# Nanobody design against a HypC/HybG/HupF family chaperone

The starting design was a 122-residue nanobody (VHH) modelled against a bacterial hydrogenase formation chaperone of the HypC/HybG/HupF family. All structures and binding changes here came from computation, and none was measured.

Target sequence: MCLAVPCKVIEIEGRHALVEGAGHRRQVETLLLKNKDVRVGDYLLVHEELAITILPTDEALRILKMIESLSELPGVH

Starting nanobody: EVQLQASGGGLVQAGGSLRLSCAASGSIYRVLSWAWYRQSPGKERELVAKSVGDRITYADSVKGRFTISNDAAKNTVDLQMNSLKPEDTAVYYCNALVLPRSGVVFVVEHVWGQGTQVTVSS

This is the structural model for those sequences.
């Protein structure tokens, strides 16, 4: 099981977007977004190198807070 | 819980055709990718065809003979197998990368169907 994580769009080029999440920049493919317009500053839900959908900013930030909270649970190595 | 149900296998003469189908059931937000794998006795499982959005990949051994297609509304994937050869004899498995409908965070899962036997006779 892996989490899909919100990442912020930094740059867009062709079929790819450069995104930033968890302190890294990486390139993701946008083929699953269909015909949606992606803009710099949008948040994408990302799994590995695939962008799944565009998230509203408030939802993305809420998800990121939840993910951060999971990493702080007692007993997690 | 997401489950995959595969069907359509059987026995066919060389040169014949078969169509495999695989249906996903359960609480699904989105299927991110579909794949068909096969495994012959004494060999490792190999990718046959994979679909991610409009990107389709085939194993070299099946290009031009097999066609993968999916129906997003029904959450199904098919594999149309034409010009079958004895070398295509194997157990075929469908696989999907799914995003279940879930709570606050999004968890991605690989799900496997049961195998279906395809036997191609000379």
């Amino acid at each position: 099981m892996c989490l899909a994580v919100p990442c912020k769009v930094i740059e867009i080029e062709g079929r790819h977007a450069l995104v930033e999440g968890a302190g890294h920049r990486r390139q993701v493919e946008t083929l699953l977004l269909k015909n949606k317009d992606v803009r710099v500053g949008d948040y994408l839900l990302v799994h590995e190198e695939l962008a799944i959908t565009i998230l509203p900013t408030d939802e993305a930030l809420r998800i990121l807070k939840m993910i951060e909270s999971l990493s702080e649970l007692p007993g997690v190595h | 819980e997401v489950q995959l149900q595969a069907s359509g296998g059987g026995l066919v003469q060389a040169g014949g055709s078969l169509r495999l189908s695989c249906a996903a059931s359960g609480s699904i937000y989105r299927v991110l990718s579909w794949a068909w794998y096969r495994q012959s006795p004494g060999k490792e499982r190999e990718l046959v065809a994979k679909s991610v959005g409009d990107r389709i990949t085939y194993a070299d051994s099946v290009k031009g003979r097999f066609t993968i297609s999916n129906d997003a509304a029904k959450n199904t994937v098919d594999l149309q197998m034409n010009s079958l050869k004895p070398e295509d004899t194997a157990v075929y498995y469908c696989n999907a990368l799914v995003l279940p409908r879930s709570g606050v965070v999004f968890v991605v899962e690989h799900v496997w169907g049961q195998g279906t036997q395809v036997t191609v006779s000379s």

Residues are numbered sequentially along each chain, without an antibody numbering scheme, and every mutation is in the binder.

The binder's CDR3 lay along the target's N-terminus, where F106 and V108 made backbone-to-backbone hydrogen bonds with target A4 and C2. Its side chains met a largely nonpolar surface that included target M1, L3, L45, I63 and M66. CDR1 and CDR2 covered target L31, L32, L50 and I52, and binder R55 formed a salt bridge with target E29. This design was the first running best.

1. R30K/V104I/F106S. R30 had hydrogen-bonded to the backbone of target L32 and I52 and rested against that leucine. V104 had touched target M66, and F106 target L45 and I63. The predicted verdict was roughly neutral for binding, and the starting design was kept. K30 and S106 retained the hydrogen bonds but lost the packing, while I104 only grazed the target. A new hydrogen bond from binder Y29 to target T53 may have offset the losses.

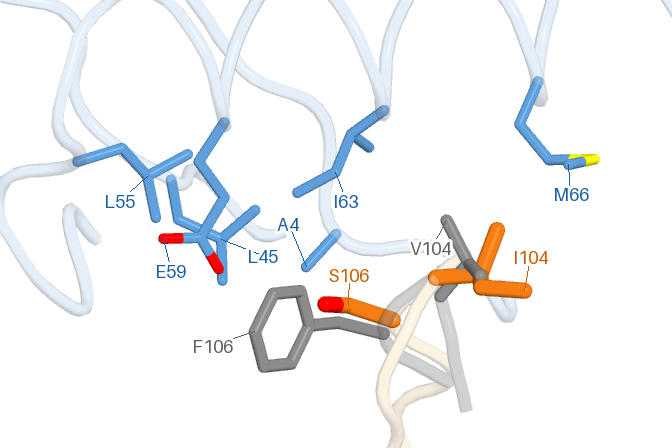
F106S and V104I near target A4, L45, I63 and M66, with old side chains gray, new ones orange and target residues blue. Dashes in these pictures mark polar contacts in a single prediction; only those that persist from model to model count as bonds in the text.

2. F106L. The phenylalanine ring had sat against target L45 and I63. In this mutant the predicted interaction was weakened, and the running best stood. Leucine kept the backbone bond and target I63 but traded L45 for I67, and binder V104 and V105 each lost packing. Leucine may have seated the loop less well, though the contacts do not explain why serine had been tolerated in mutant 1.

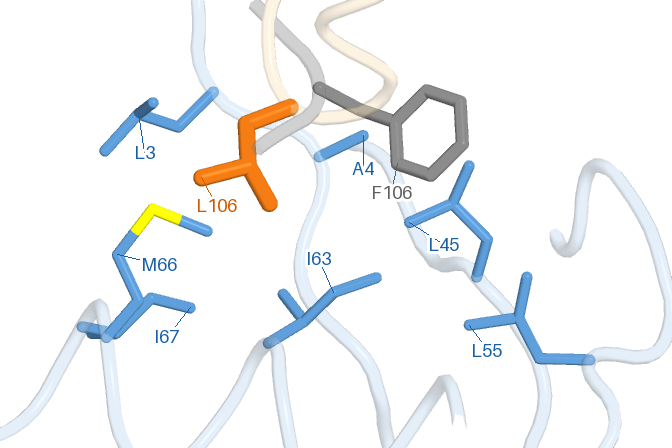
F106L with target A4, L45, I63 and I67.

3. V52F. The CDR2 valine had touched only target L50. The mutant was predicted to bind worse and was dropped. Phenylalanine reached target L31 and L32 as well, so extra contact was not enough. A rigid ring may have fitted awkwardly among these leucines.

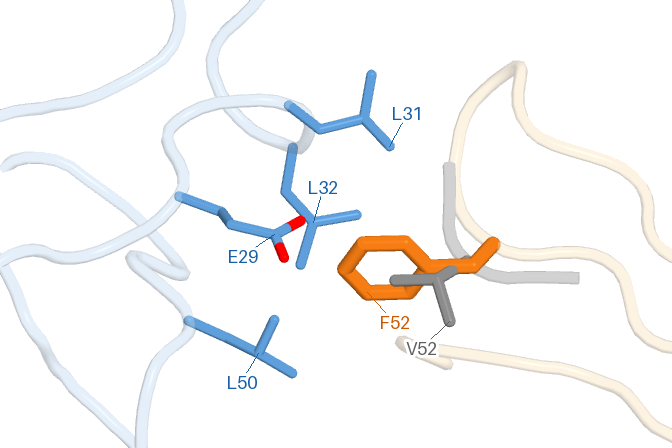
F52 in place of valine (V52F), beside target L31, L32 and L50.

4. V52L/V107F. V52 had rested on target L50 and V107 on target M1. Together the mutations favored binding in the model, and this became the running best. L52 reached the same target leucines as phenylalanine had, perhaps fitting them more easily, and F107 added target L3. This mutant alone could not apportion the gain.

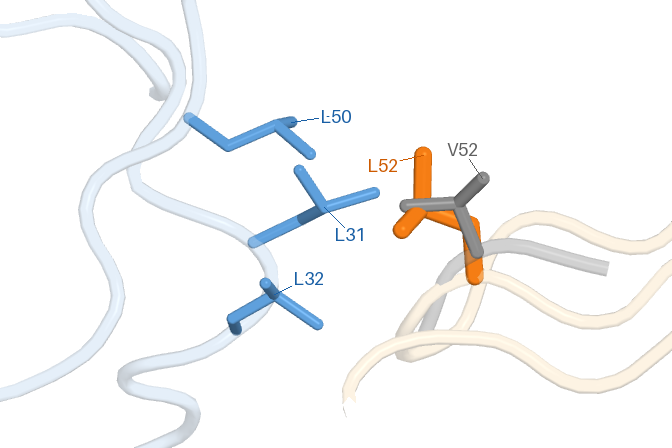
V52L beside target L31, L32 and L50.

5. L52H/R55M/F107K. L52 had met target L31, L32 and L50, R55 had paired with target E29 and touched L31, and F107 had covered target M1 and L3. The predicted hold on the target was far weaker, and mutant 4 remained the running best. H52 kept target L50 but otherwise turned to E49, forming a hydrogen bond. M55 had no lasting contact, and K107 reached only target M1. Losing nonpolar packing and a salt bridge together probably outweighed the new bond.

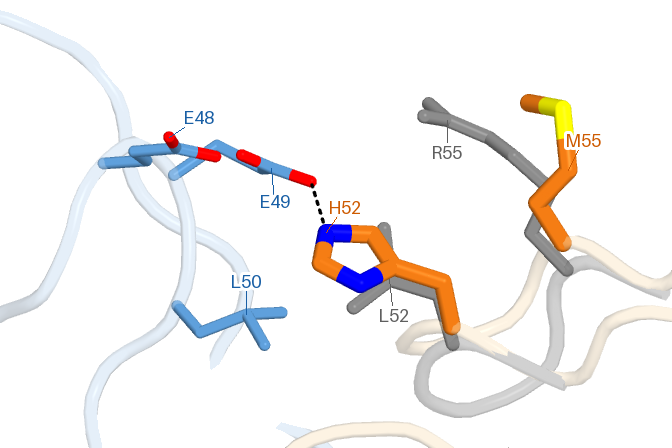
L52H and R55M near target E48, E49 and L50, with the old binder overlaid on the new pose.

6. V104G/V105L/E109M. V104 had touched target M66, V105 target L3 and M66, and E109 target M1. The set was predicted to stabilize binding and became the running best. G104 only skimmed target I63 and M66, while L105 and M109 kept their predecessors' partners. Glycine may have let the loop settle, or leucine may have filled the space better, but the contacts showed no clear cause.

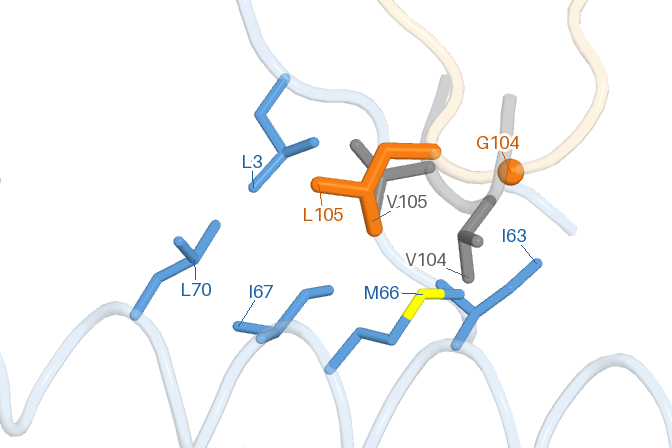
V105L and V104G near target L3, I63 and M66.

7. F106Y. The ring now lay against target L45, L55 and I63, with the backbone bonded to A4. The predicted interaction was strengthened, and the mutation was carried forward. Tyrosine kept the backbone bond and the packing against target L45 and I63, and added a hydrogen bond to E59. Its hydroxyl probably explained the gain, giving a polar partner to an acid at the edge of a nonpolar site.

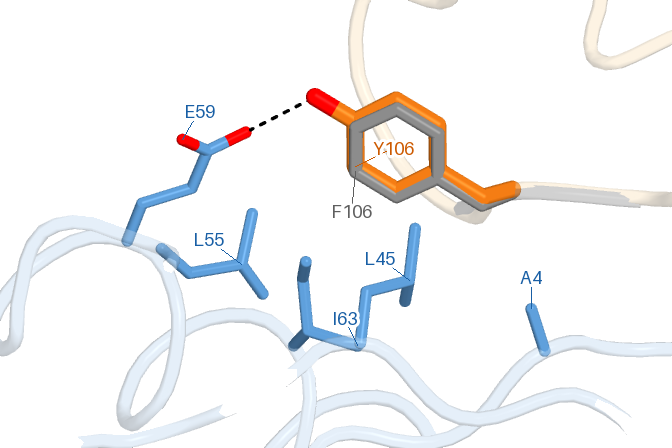
F106Y with target A4, L45, L55, E59 and I63.

8. Y29I/L105F/Y106L. Y29 had brushed target T53, L105 had lain against target L3 and M66, and Y106 had engaged target A4, L45, E59 and I63. The mutant was predicted to bind far worse, leaving mutant 7 as the running best. I29 made no stable contact. F105 moved into the tyrosine's former site, while L106 kept its backbone bond but shifted to target M66 and I67. This rearrangement, with the loss of the hydrogen bond to target E59, was a likely cause.

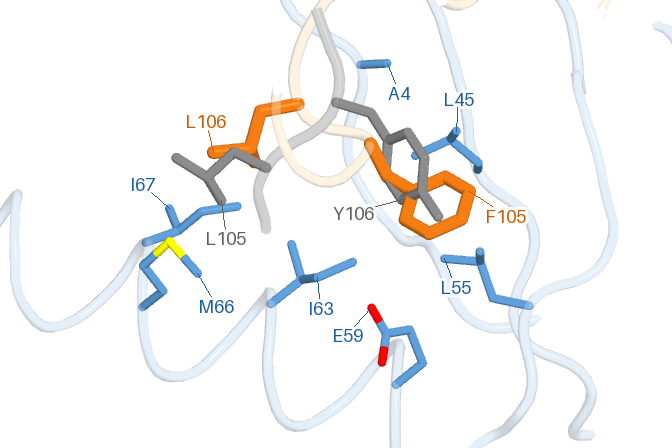
Y106L and L105F among target L45, L55, E59, I63, M66 and I67.

9. F107V. The phenylalanine had spanned target M1, C2 and L3. Returning to valine disfavored binding in the model, so F107 stayed. Valine reached only target M1, and binder R30 lost its packing against target L32. This single reversal suggested that the large ring was useful for covering the N-terminus and had contributed to mutant 4.

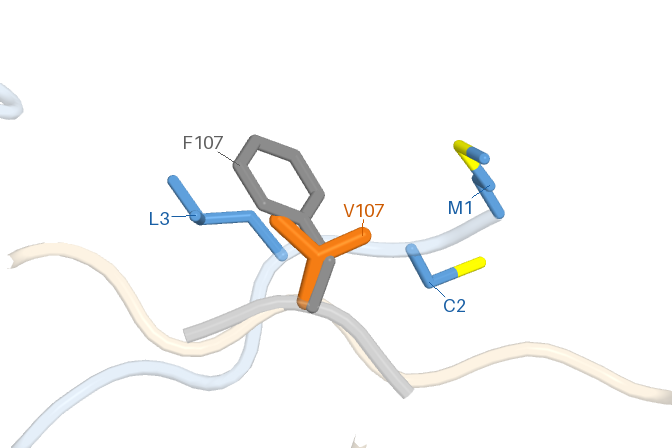
F107V beside target M1, C2 and L3.

10. L32F/L99H. Binder L32 had sat against target I52, and L99 had lightly touched target L45 and I52. The predicted hold was much weaker, and neither mutation was kept. F32 added contact with target L32, but binder R30 lost both its hydrogen bond and its packing there, and H99 had no persistent partner. The ring may have crowded R30, and histidine may have suited the nonpolar surface poorly.

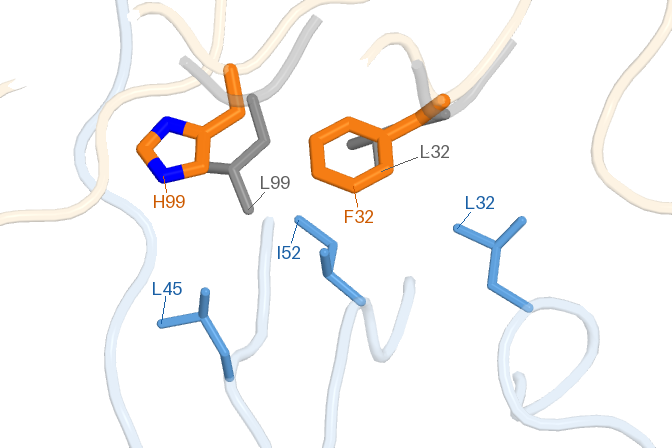
L32F and L99H near target L32, L45 and I52.

11. Y29F/L105P. Y29 had grazed target T53, and L105 had bridged target L3 and M66. The pair was predicted to destabilize binding and was set aside. F29 settled against target T53, while P105 kept M66 but exchanged L3 for I67. Proline restricts the backbone and may have disturbed the loop next to Y106, although it was not tried alone.

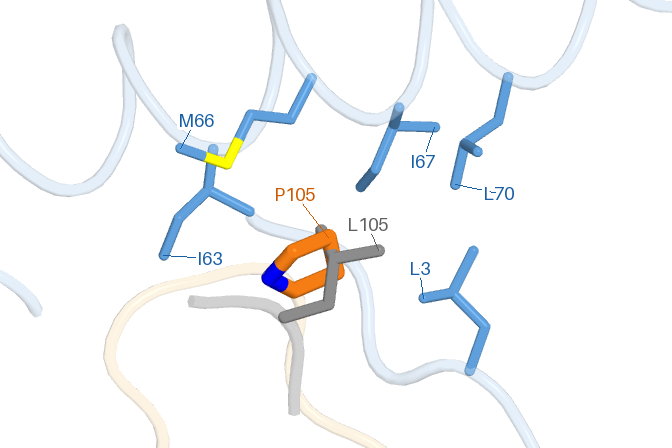
L105P near target L3, M66 and I67.

12. R30E/L52I/F107L. R30 had bonded to the backbone of target L32 and I52, close to the like charge of K34. L52 had met target L31, L32 and L50, and F107 target M1, C2 and L3. The predicted interaction was greatly weakened, and the running best was unchanged. E30 lost steady contact, binder I52 kept the same partners, and L107 lost target C2. Unlike arginine or lysine, glutamate cannot donate side-chain hydrogen bonds to backbone carbonyls, which plausibly contributed. A salt bridge from binder D54 to target K34 appeared, as in mutants 8, 10 and 11, without rescuing any of them.

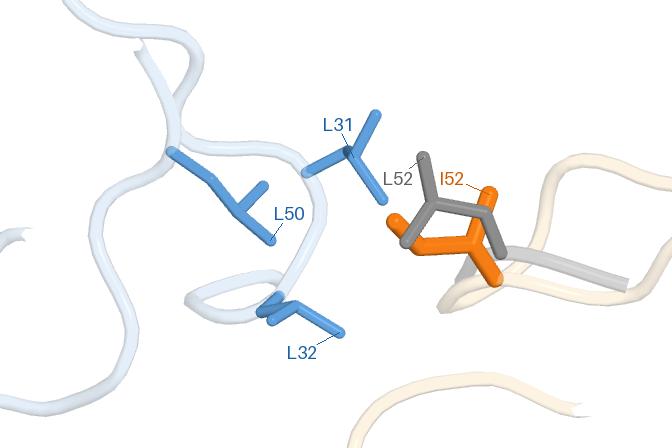
L52I beside target L31, L32 and L50.

13. L52I/D54S/L105M. L52 had touched target L31, L32 and L50, D54 had here paired with target R15, and L105 had met target L3 and M66. The mutant was predicted to bind worse and was not kept. Binder I52 again preserved its partners, S54 just brushed target L31, and M105 extended to target L70. The lost salt bridge or isoleucine's branching near the backbone could have been responsible.

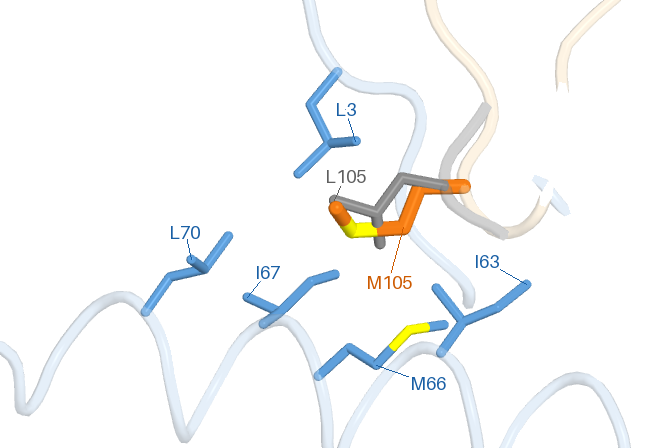
L105M near target L3, M66 and L70.

14. V31I/P100L/M109E. V31 and P100 had had no lasting target contact, and M109 had rested on target M1. The combination favored binding in the model and replaced mutant 7 as the running best. I31 still had no steady contact, L100 grazed target M1, and E109 kept that methionine as its partner. Elsewhere, binder R101 gained a salt bridge to target E59, L99 packed against target I52, and L105 reached target I63. The benefit therefore seemed indirect, perhaps because removing proline let CDR3 reseat.

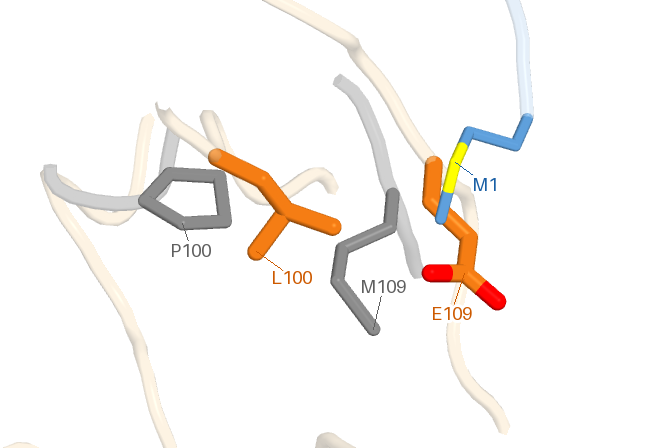
M109E and P100L beside target M1.

15. E109Q. The glutamate had lain against target M1. The predicted hold was essentially unchanged, and mutant 14 remained the running best. Glutamine kept the contact, and binder L100 also settled against target M1. The charge at position 109 appeared to matter little.

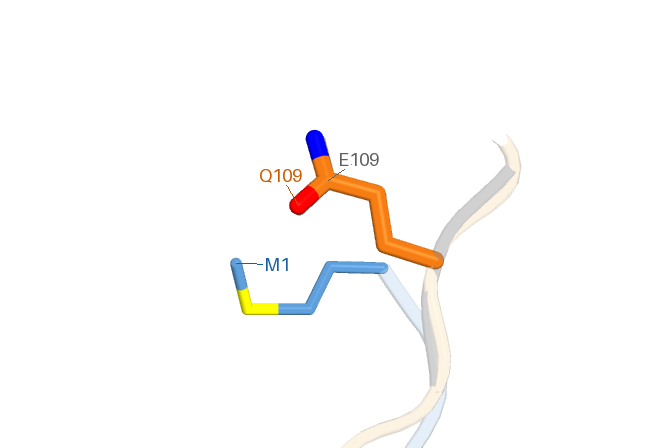
E109Q beside target M1.

16. G53A/Y106E. G53 had skimmed target L32. Y106 had bonded to target A4 and E59 and packed against L45, L55 and I63. The pair was predicted to destabilize binding and was dropped. A53 gained packing with target L31 and L32. E106 kept the backbone bond and target L45 but put a negative charge near E59, and binder R101 lost its salt bridge to that residue. Repulsion and reduced packing were the likely costs.

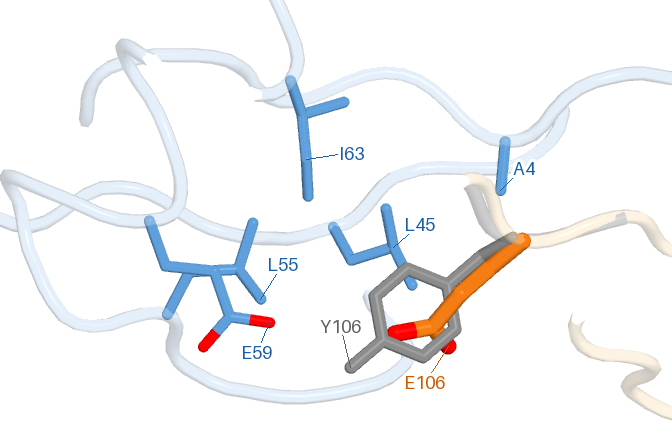
Y106E with target A4, L45, L55, E59 and I63.

The overall best was mutant 14, which differed from the start by V31I/V52L/P100L/V104G/V105L/F106Y/V107F. It was predicted to bind far better than the starting design, and its interface was modelled with confidence.

Final nanobody: EVQLQASGGGLVQAGGSLRLSCAASGSIYRILSWAWYRQSPGKERELVAKSLGDRITYADSVKGRFTISNDAAKNTVDLQMNSLKPEDTAVYYCNALVLLRSGGLYFVEHVWGQGTQVTVSS

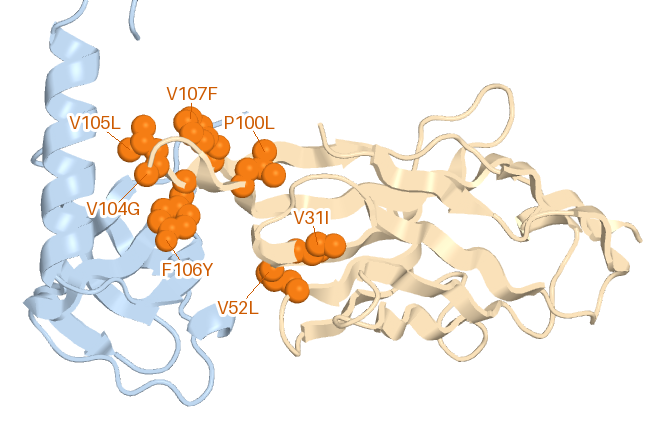
The final complex, with the target pale blue, the binder pale orange and side chains that differ from the start as orange spheres.

The predictions favored a CDR3 whose backbone paired with target C2 and A4 through binder positions 108 and 106. The clearest side-chain preferences, both supported by single mutations, were tyrosine at 106, to pack against target L45, L55 and I63 while bonding to E59, and phenylalanine at 107, to cover target M1 to L3. Position 109 accepted glutamate or glutamine. With less certainty, the predictions favored leucines at binder 32, 52, 99 and 105 against the nonpolar surface, a hydrogen-bond donor such as arginine at 30, and arginines at 55 and 101 opposite target E29 and E59.

They argued against leucine at 106, valine at 107 and phenylalanine at 52. On the evidence of combined mutations only, they also disfavored acids at 30 or 106, histidine at 52 or 99, isoleucine at 52, phenylalanine at 32, and proline or phenylalanine at 105. Side chains that matched the shape and charge of their site fared better in the model than those that simply touched more of the target.